Mutational analysis of a minibinder against YwnH

The target was the bacterial putative phosphinothricin acetyltransferase YwnH.

Target sequence: MTADTEPVSVEDRRQWFLNHSEKRPLYVKTDEDGNIYGWLSFETFYGRPAYNGTVEMSIYLNQDYRGKGLGSLFLQEAIDLAPSLGIRTLLAFIFGHNEASIRLFKKHGFETWGHLPRIAEMDGSRYDLDILGKEL

Starting minibinder sequence: LRKMTRAEAREVAARAAERFRERYGPTDDISFQVELNPRTGDPDIVLPLSEGVSDEQIAFALEAIEELLKER

Here is the predicted structure of the unmutated complex.
Amino acid sequence: MTADTEPVSVEDRRQWFLNHSEKRPLYVKTDEDGNIYGWLSFETFYGRPAYNGTVEMSIYLNQDYRGKGLGSLFLQEAIDLAPSLGIRTLLAFIFGHNEASIRLFKKHGFETWGHLPRIAEMDGSRYDLDILGKEL
Amino acid sequence: LRKMTRAEAREVAARAAERFRERYGPTDDISFQVELNPRTGDPDIVLPLSEGVSDEQIAFALEAIEELLKER
Repeated sequence: MTADTEPVSVEDRRQWFLNHSEKRPLYVKTDEDGNIYGWLSFETFYGRPAYNGTVEMSIYLNQDYRGKGLGSLFLQEAIDLAPSLGIRTLLAFIFGHNEASIRLFKKHGFETWGHLPRIAEMDGSRYDLDILGKEL
Repeated sequence: LRKMTRAEAREVAARAAERFRERYGPTDDISFQVELNPRTGDPDIVLPLSEGVSDEQIAFALEAIEELLKER
């Protein structure tokens, strides 16, 4: 754990991400009582140098913490963090029926850049996948 | 109630890594690191994950972290 002793600078964080381009960082978010209320991940898109500035972003918010405005704050924190990692384009992959998530992301400046009909299958049912994108 | 210090975060991360290694064996597919949040300065535990890490392994890691956080 090379970063275990000192504060991480912006440049150190950017270099870490570039050095771990084949892995995705999962940021564990906790409240003051030690409860995990969510997590944020960035995954390199496609894994080639031409796309180093583009990542897939995923946000999980614990059900007990939903409906309290935390989703908007958490999404904004992720957007603000991204430039320090050298990211210029954010992608989010959201099921087309997840209207709440789609509205939340669009409120924060994401737009629908792609729609993949019936590409996902869960429990015997087929679902659409929307790709939302934001330039930073 | 108090915010976790960087030293406490490092200890939680190290102990969670030990629990993970005891359950699944040594691996390079997941690690347990600490980074400071650039907006708040608070320590975050960060898990760099390879594509081969299963949802079950992620759930185990998160549970270990949460249990250890609550022990402090």

All structures and mutational effects described here came from computation and interface scoring, and none was measured experimentally.

The first design, I45V, scored below the starting sequence. I45, on the binder's second strand, had formed a backbone hydrogen bond with target V28, whereas the valine variant could not be placed on the target with confidence. Valine retains the same backbone groups, so that bond alone did not explain the result.

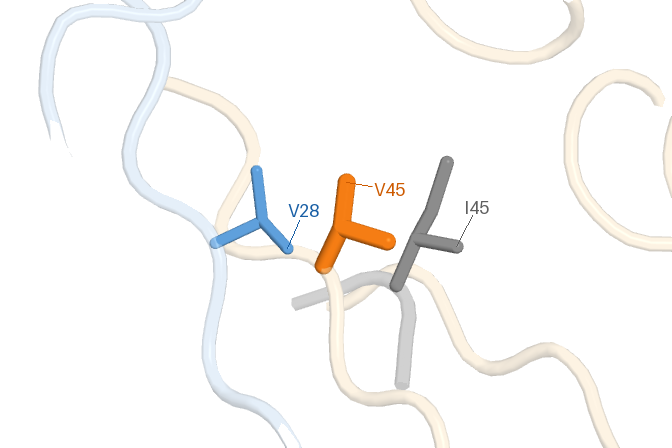
I45V beside target V28, with the old side chain in gray, the new one in orange and target residues in blue. These views use one predicted model apiece and draw its polar contacts as dashes; the discussion ignores those that don't recur across predictions.

P48Y ranked higher than the starting sequence and became the parent sequence. Proline at this second-strand position had packed against target W16, while tyrosine also reached target K23 and P25. The aromatic ring probably covered more of this surface, and removing proline may have suited the strand. Elsewhere, binder K70 gained contact with target G34, and binder R39 ceased to pack against target D80.

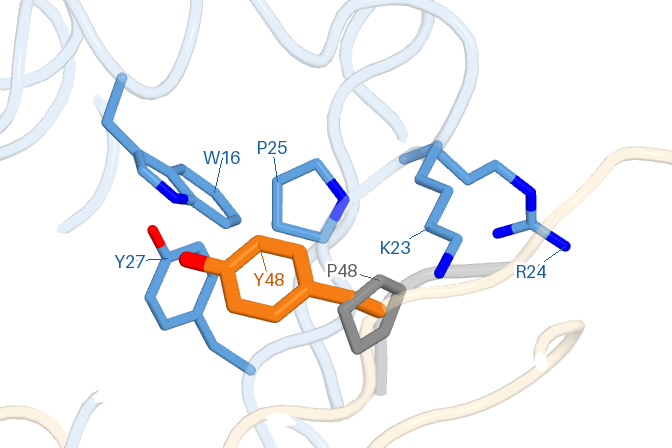
P48Y with target W16, K23, R24, P25 and Y27.

D28E scored level with the parent sequence and was not retained. Both acidic residues made a backbone hydrogen bond from this binder loop to target K23, an interaction that should depend little on side-chain length.

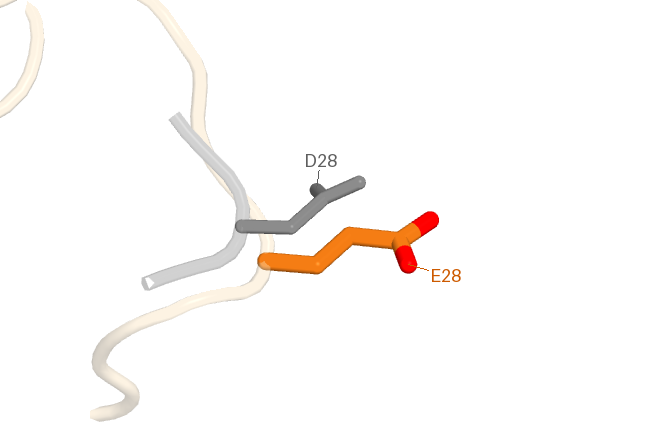
D28E, with no target residue near enough to be drawn.

The design R39V+E66Q was superior by the score and became the new parent sequence. In a binder loop, R39 had formed a salt bridge with target E77, whereas valine only grazed target D80. On the second helix, E66 had packed against target N35 and I36 and hydrogen-bonded to the I36 backbone. Glutamine kept both interactions with I36 and added a bond to the target G34 backbone, plausibly because an amide can donate as well as accept hydrogen bonds. Binder I65 took over from L62 in packing against target I36, and binder K70 stopped packing against target G34 and N35. Neither mutation was tested alone, so the gain belonged to the pair.

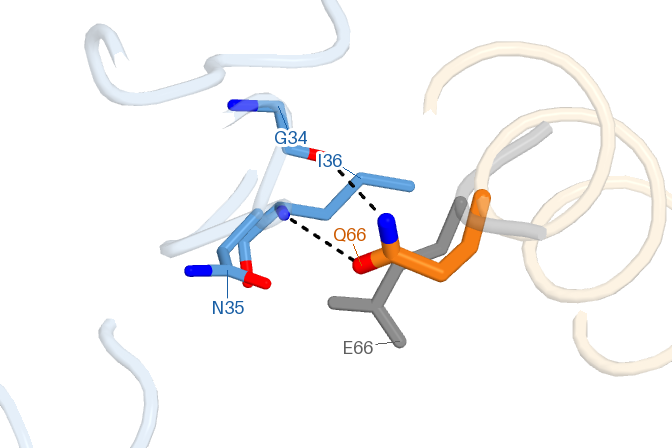
E66Q with target G34, N35 and I36.

L47I+Y48F ranked lower than the parent sequence, which was kept. Both mutations lay on the second strand. Isoleucine preserved the backbone bond to target L26 but packed against target V28 instead of L26. Y48, which in this parent lay against target F17 and P25, gave way to a phenylalanine touching target W16, H20, K23 and P25, and binder E35 also came to rest on W16. The altered branching at position 47 or the missing hydroxyl at position 48 may have shifted the fit, but their effects could not be separated.

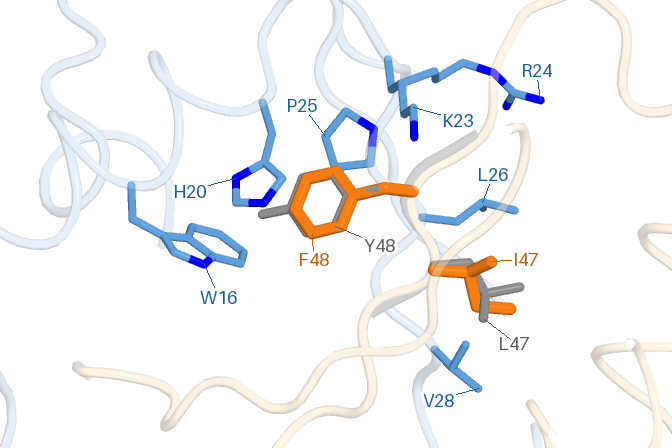
L47I+Y48F with target W16, H20, K23, P25, L26 and V28, the old binder being superposed on the new pose.

K3P left the ranking essentially unchanged and was not adopted. Neither residue at this position in the binder's N-terminal loop made lasting contact with the target.

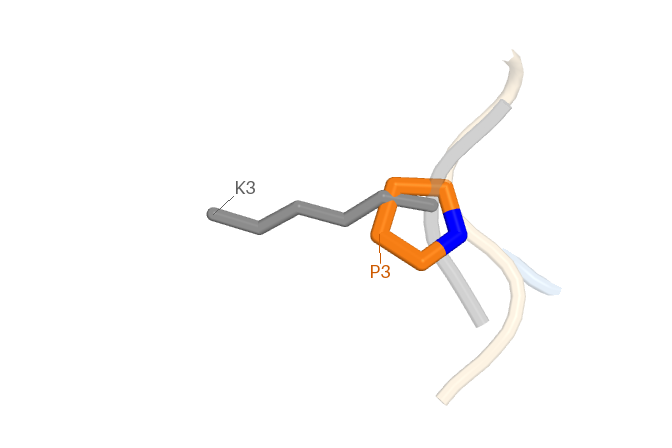
K3P, with no target residue within drawing distance.

L49D scored far below the parent sequence and was discarded. On the second strand, L49 had formed a backbone bond with target R24 and packed against both R24 and target L26. Aspartate kept the R24 contacts and added a salt bridge to it, but lost L26. The ion pair apparently could not compensate for the loss of hydrophobic packing.

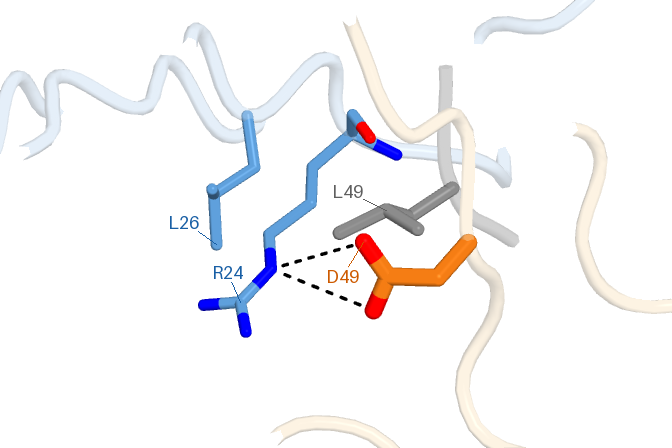
L49D with target R24 and L26.

With L1N, the design ranked alongside the parent sequence, which remained in place. The N-terminal leucine had only brushed target E32, and the closer packing of asparagine against that residue brought no evident advantage.

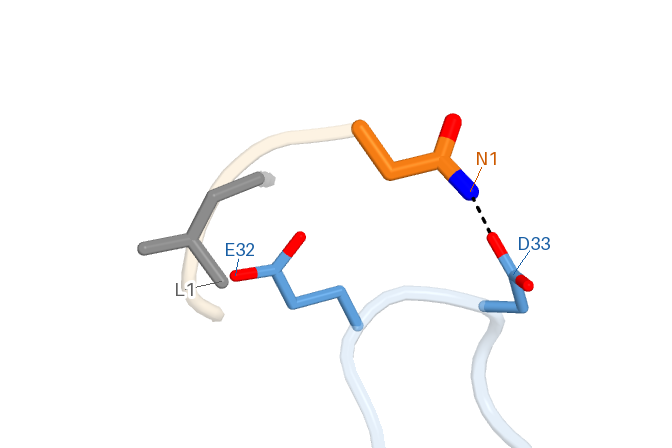
L1N with target E32 and D33, the old binder being superposed on the new pose.

L49E+S50I was greatly inferior by the score and was not carried forward. Like aspartate, glutamate at position 49 kept the backbone bond and packing with target R24, formed a salt bridge to it and lost target L26. In the adjoining binder loop, S50 had lightly touched target E22 and K23, whereas isoleucine packed against K23. A contribution from S50I could not be excluded, but the resemblance to L49D suggested that position 49 needed a nonpolar side chain.

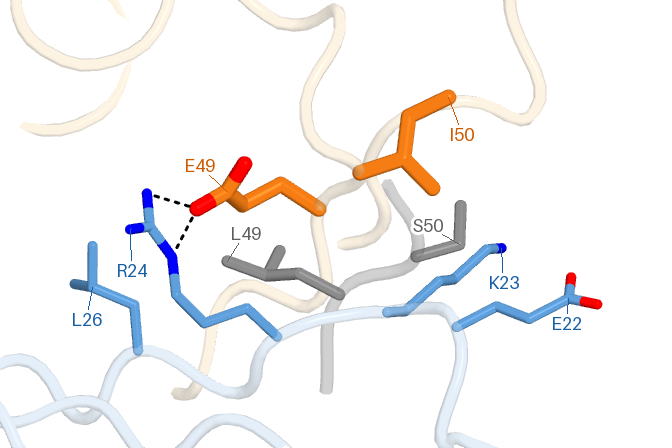
L49E+S50I with target E22, K23, R24 and L26.

Q33N scored about the same as the parent sequence and was set aside. Neither amide at this position on the binder's first strand engaged the target consistently, so shortening the side chain removed no stable contact.

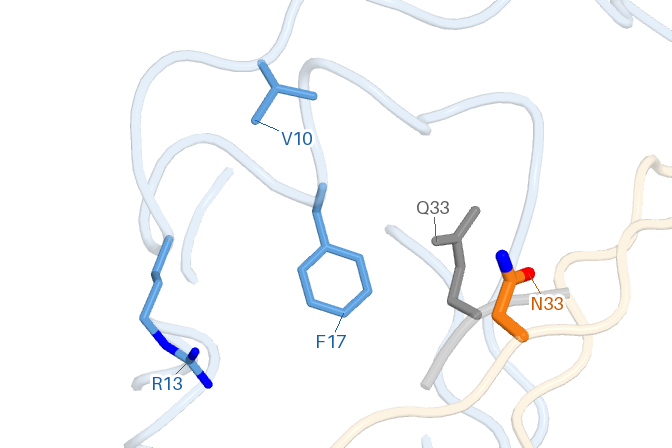
Q33N with target V10, R13 and F17.

R2H+E35N was likewise comparable by the score, and the parent sequence stood. Near the binder's N terminus, arginine and histidine each made only marginal contact with target E32. On the first strand, E35 had packed against target R14 and formed a salt bridge with it, whereas asparagine merely skimmed target R13 and Y27. Binder D44 gained packing against Y27. The salt bridge thus appeared dispensable, at least in this combination.

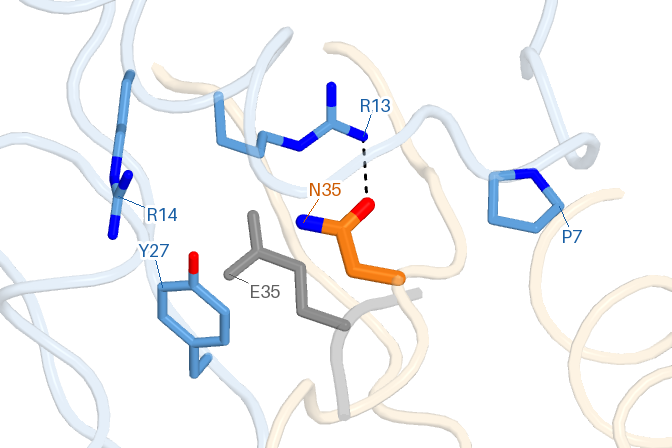
E35N with target P7, R13, R14 and Y27.

Combining the two N-terminal mutations as L1N+R2H gave a design that ranked with the parent sequence and did not replace it. N1 exchanged the leucine's faint contact with target E32 for a backbone hydrogen bond to target D33, while H2 remained as peripheral to E32 as arginine had been. Contacts made by a chain end, which is often mobile, may count for little.

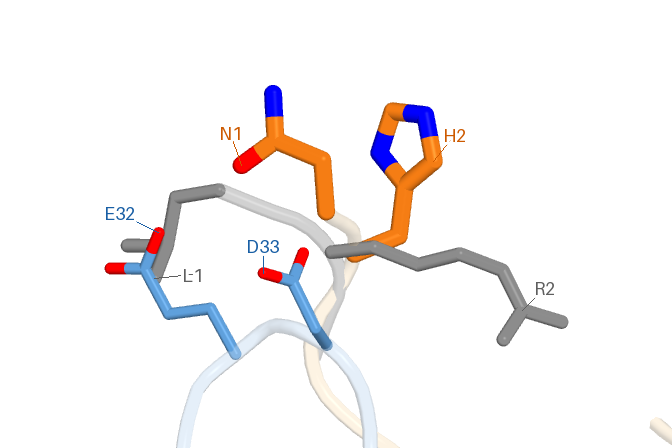
L1N+R2H with target E32 and D33, the old binder being superposed on the new pose.

Q33Y+Q66R scored below the parent sequence and was dropped. Tyrosine on the first strand reached target D4, where glutamine had made no stable contact. On the second helix, arginine lost the bonds from Q66 to the backbone of target G34 and I36 and scarcely touched I36, while binder L69 lost its packing against target T30. The longer, charged side chain may have fitted this target loop poorly, although Q33Y could also have contributed.

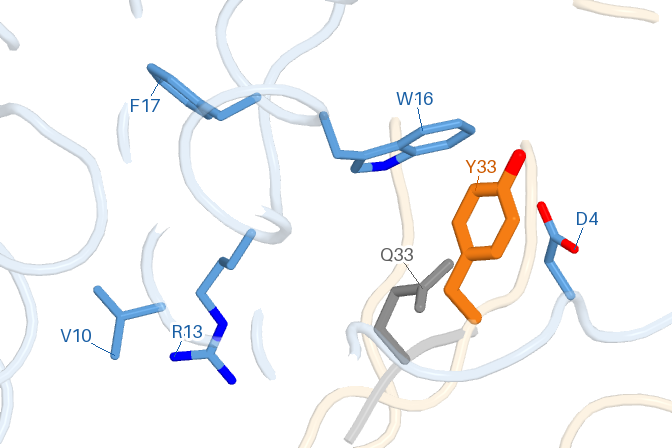
Q33Y with target D4, V10, R13, W16 and F17.

E35D+I45M was inferior by the score, leaving the parent sequence unchanged. The shorter acid at binder position 35 lost the packing and salt bridge with target R14 and found no lasting replacement. Methionine at position 45 preserved the backbone bond to target V28. Because the R14 contact had been lost without penalty in R2H+E35N, I45M was the likelier cause, though it was not isolated and its contacts offered no explanation.

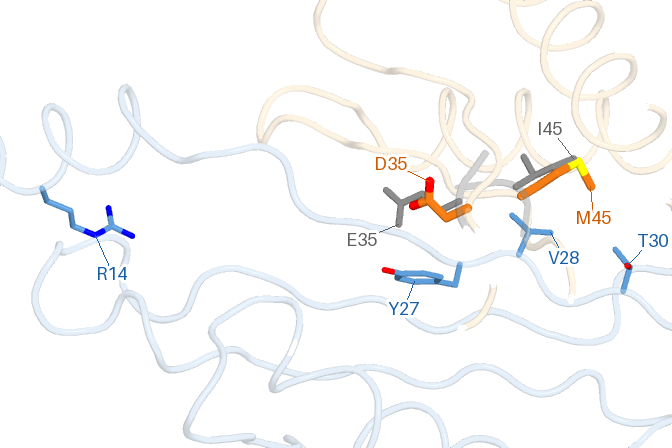
E35D+I45M with target R14, Y27, V28 and T30.

E35S ranked neither appreciably higher nor lower than the parent sequence and was not kept. Serine gave up the packing and salt bridge with target R14 for glancing contacts with target R13 and Y27, and binder K70 lost its hydrogen bond to target N35. This single mutation supported the inference that the charge at binder position 35 added little.

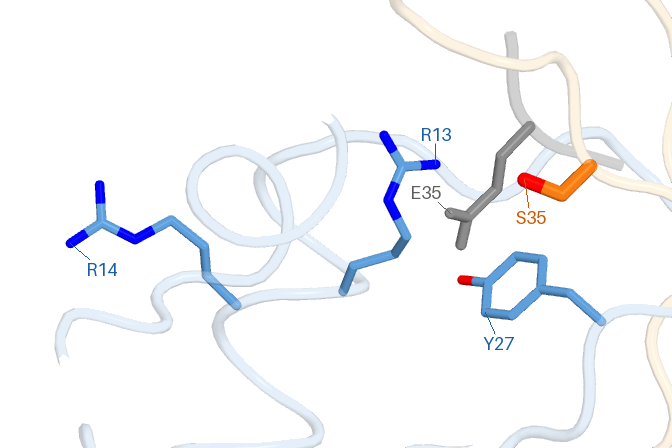
E35S with target R13, R14 and Y27.

Q66M ranked far lower than the parent sequence and was rejected. Methionine still packed against target I36 from the second helix but no longer hydrogen-bonded to the backbone of target G34 and I36. Together with Q33Y+Q66R, this suggested that the target loop needed a well-placed polar partner and that packing alone was insufficient.

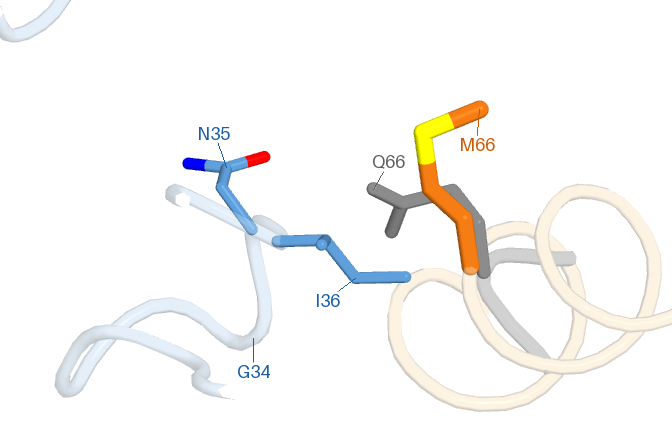
Q66M with target G34, N35 and I36.

The best design overall carried R39V+P48Y+E66Q. It scored far above the starting sequence, and its interface was predicted with confidence.

Final sequence: LRKMTRAEAREVAARAAERFRERYGPTDDISFQVELNPVTGDPDIVLYLSEGVSDEQIAFALEAIQELLKER

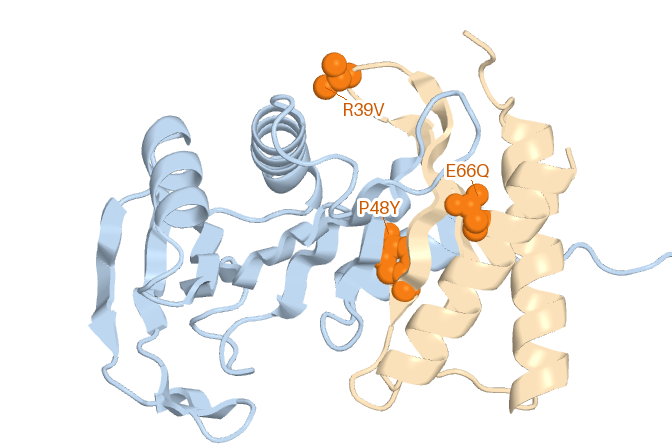
The final complex, with the target in pale blue, the binder in pale orange and the mutated side chains as orange spheres.

In summary, the predictions favored a binder strand whose positions 45, 47 and 49 paired with the backbone of target V28, L26 and R24. Along it, they preferred isoleucine at 45, leucine at 47 and tyrosine at 48, the last lying against target P25 and nearby aromatic residues. Position 49 called for a hydrophobic side chain reaching target L26. On the second helix, they favored glutamine at 66, bonded to the backbone of target G34 and I36 and flanked by nonpolar L62, I65 and L69, which were not varied. Binder positions 1, 2, 3 and 28 tolerated the substitutions tried, as position 33 did asparagine and position 35 did asparagine or serine, and the best design did without the salt bridge from position 39. The predictions weighed most heavily against an acid at 49 or methionine at 66, and also against valine at 45. Methionine at 45, isoleucine at 47, phenylalanine at 48 and arginine at 66 were disfavored with less certainty, each having been tested only alongside another mutation.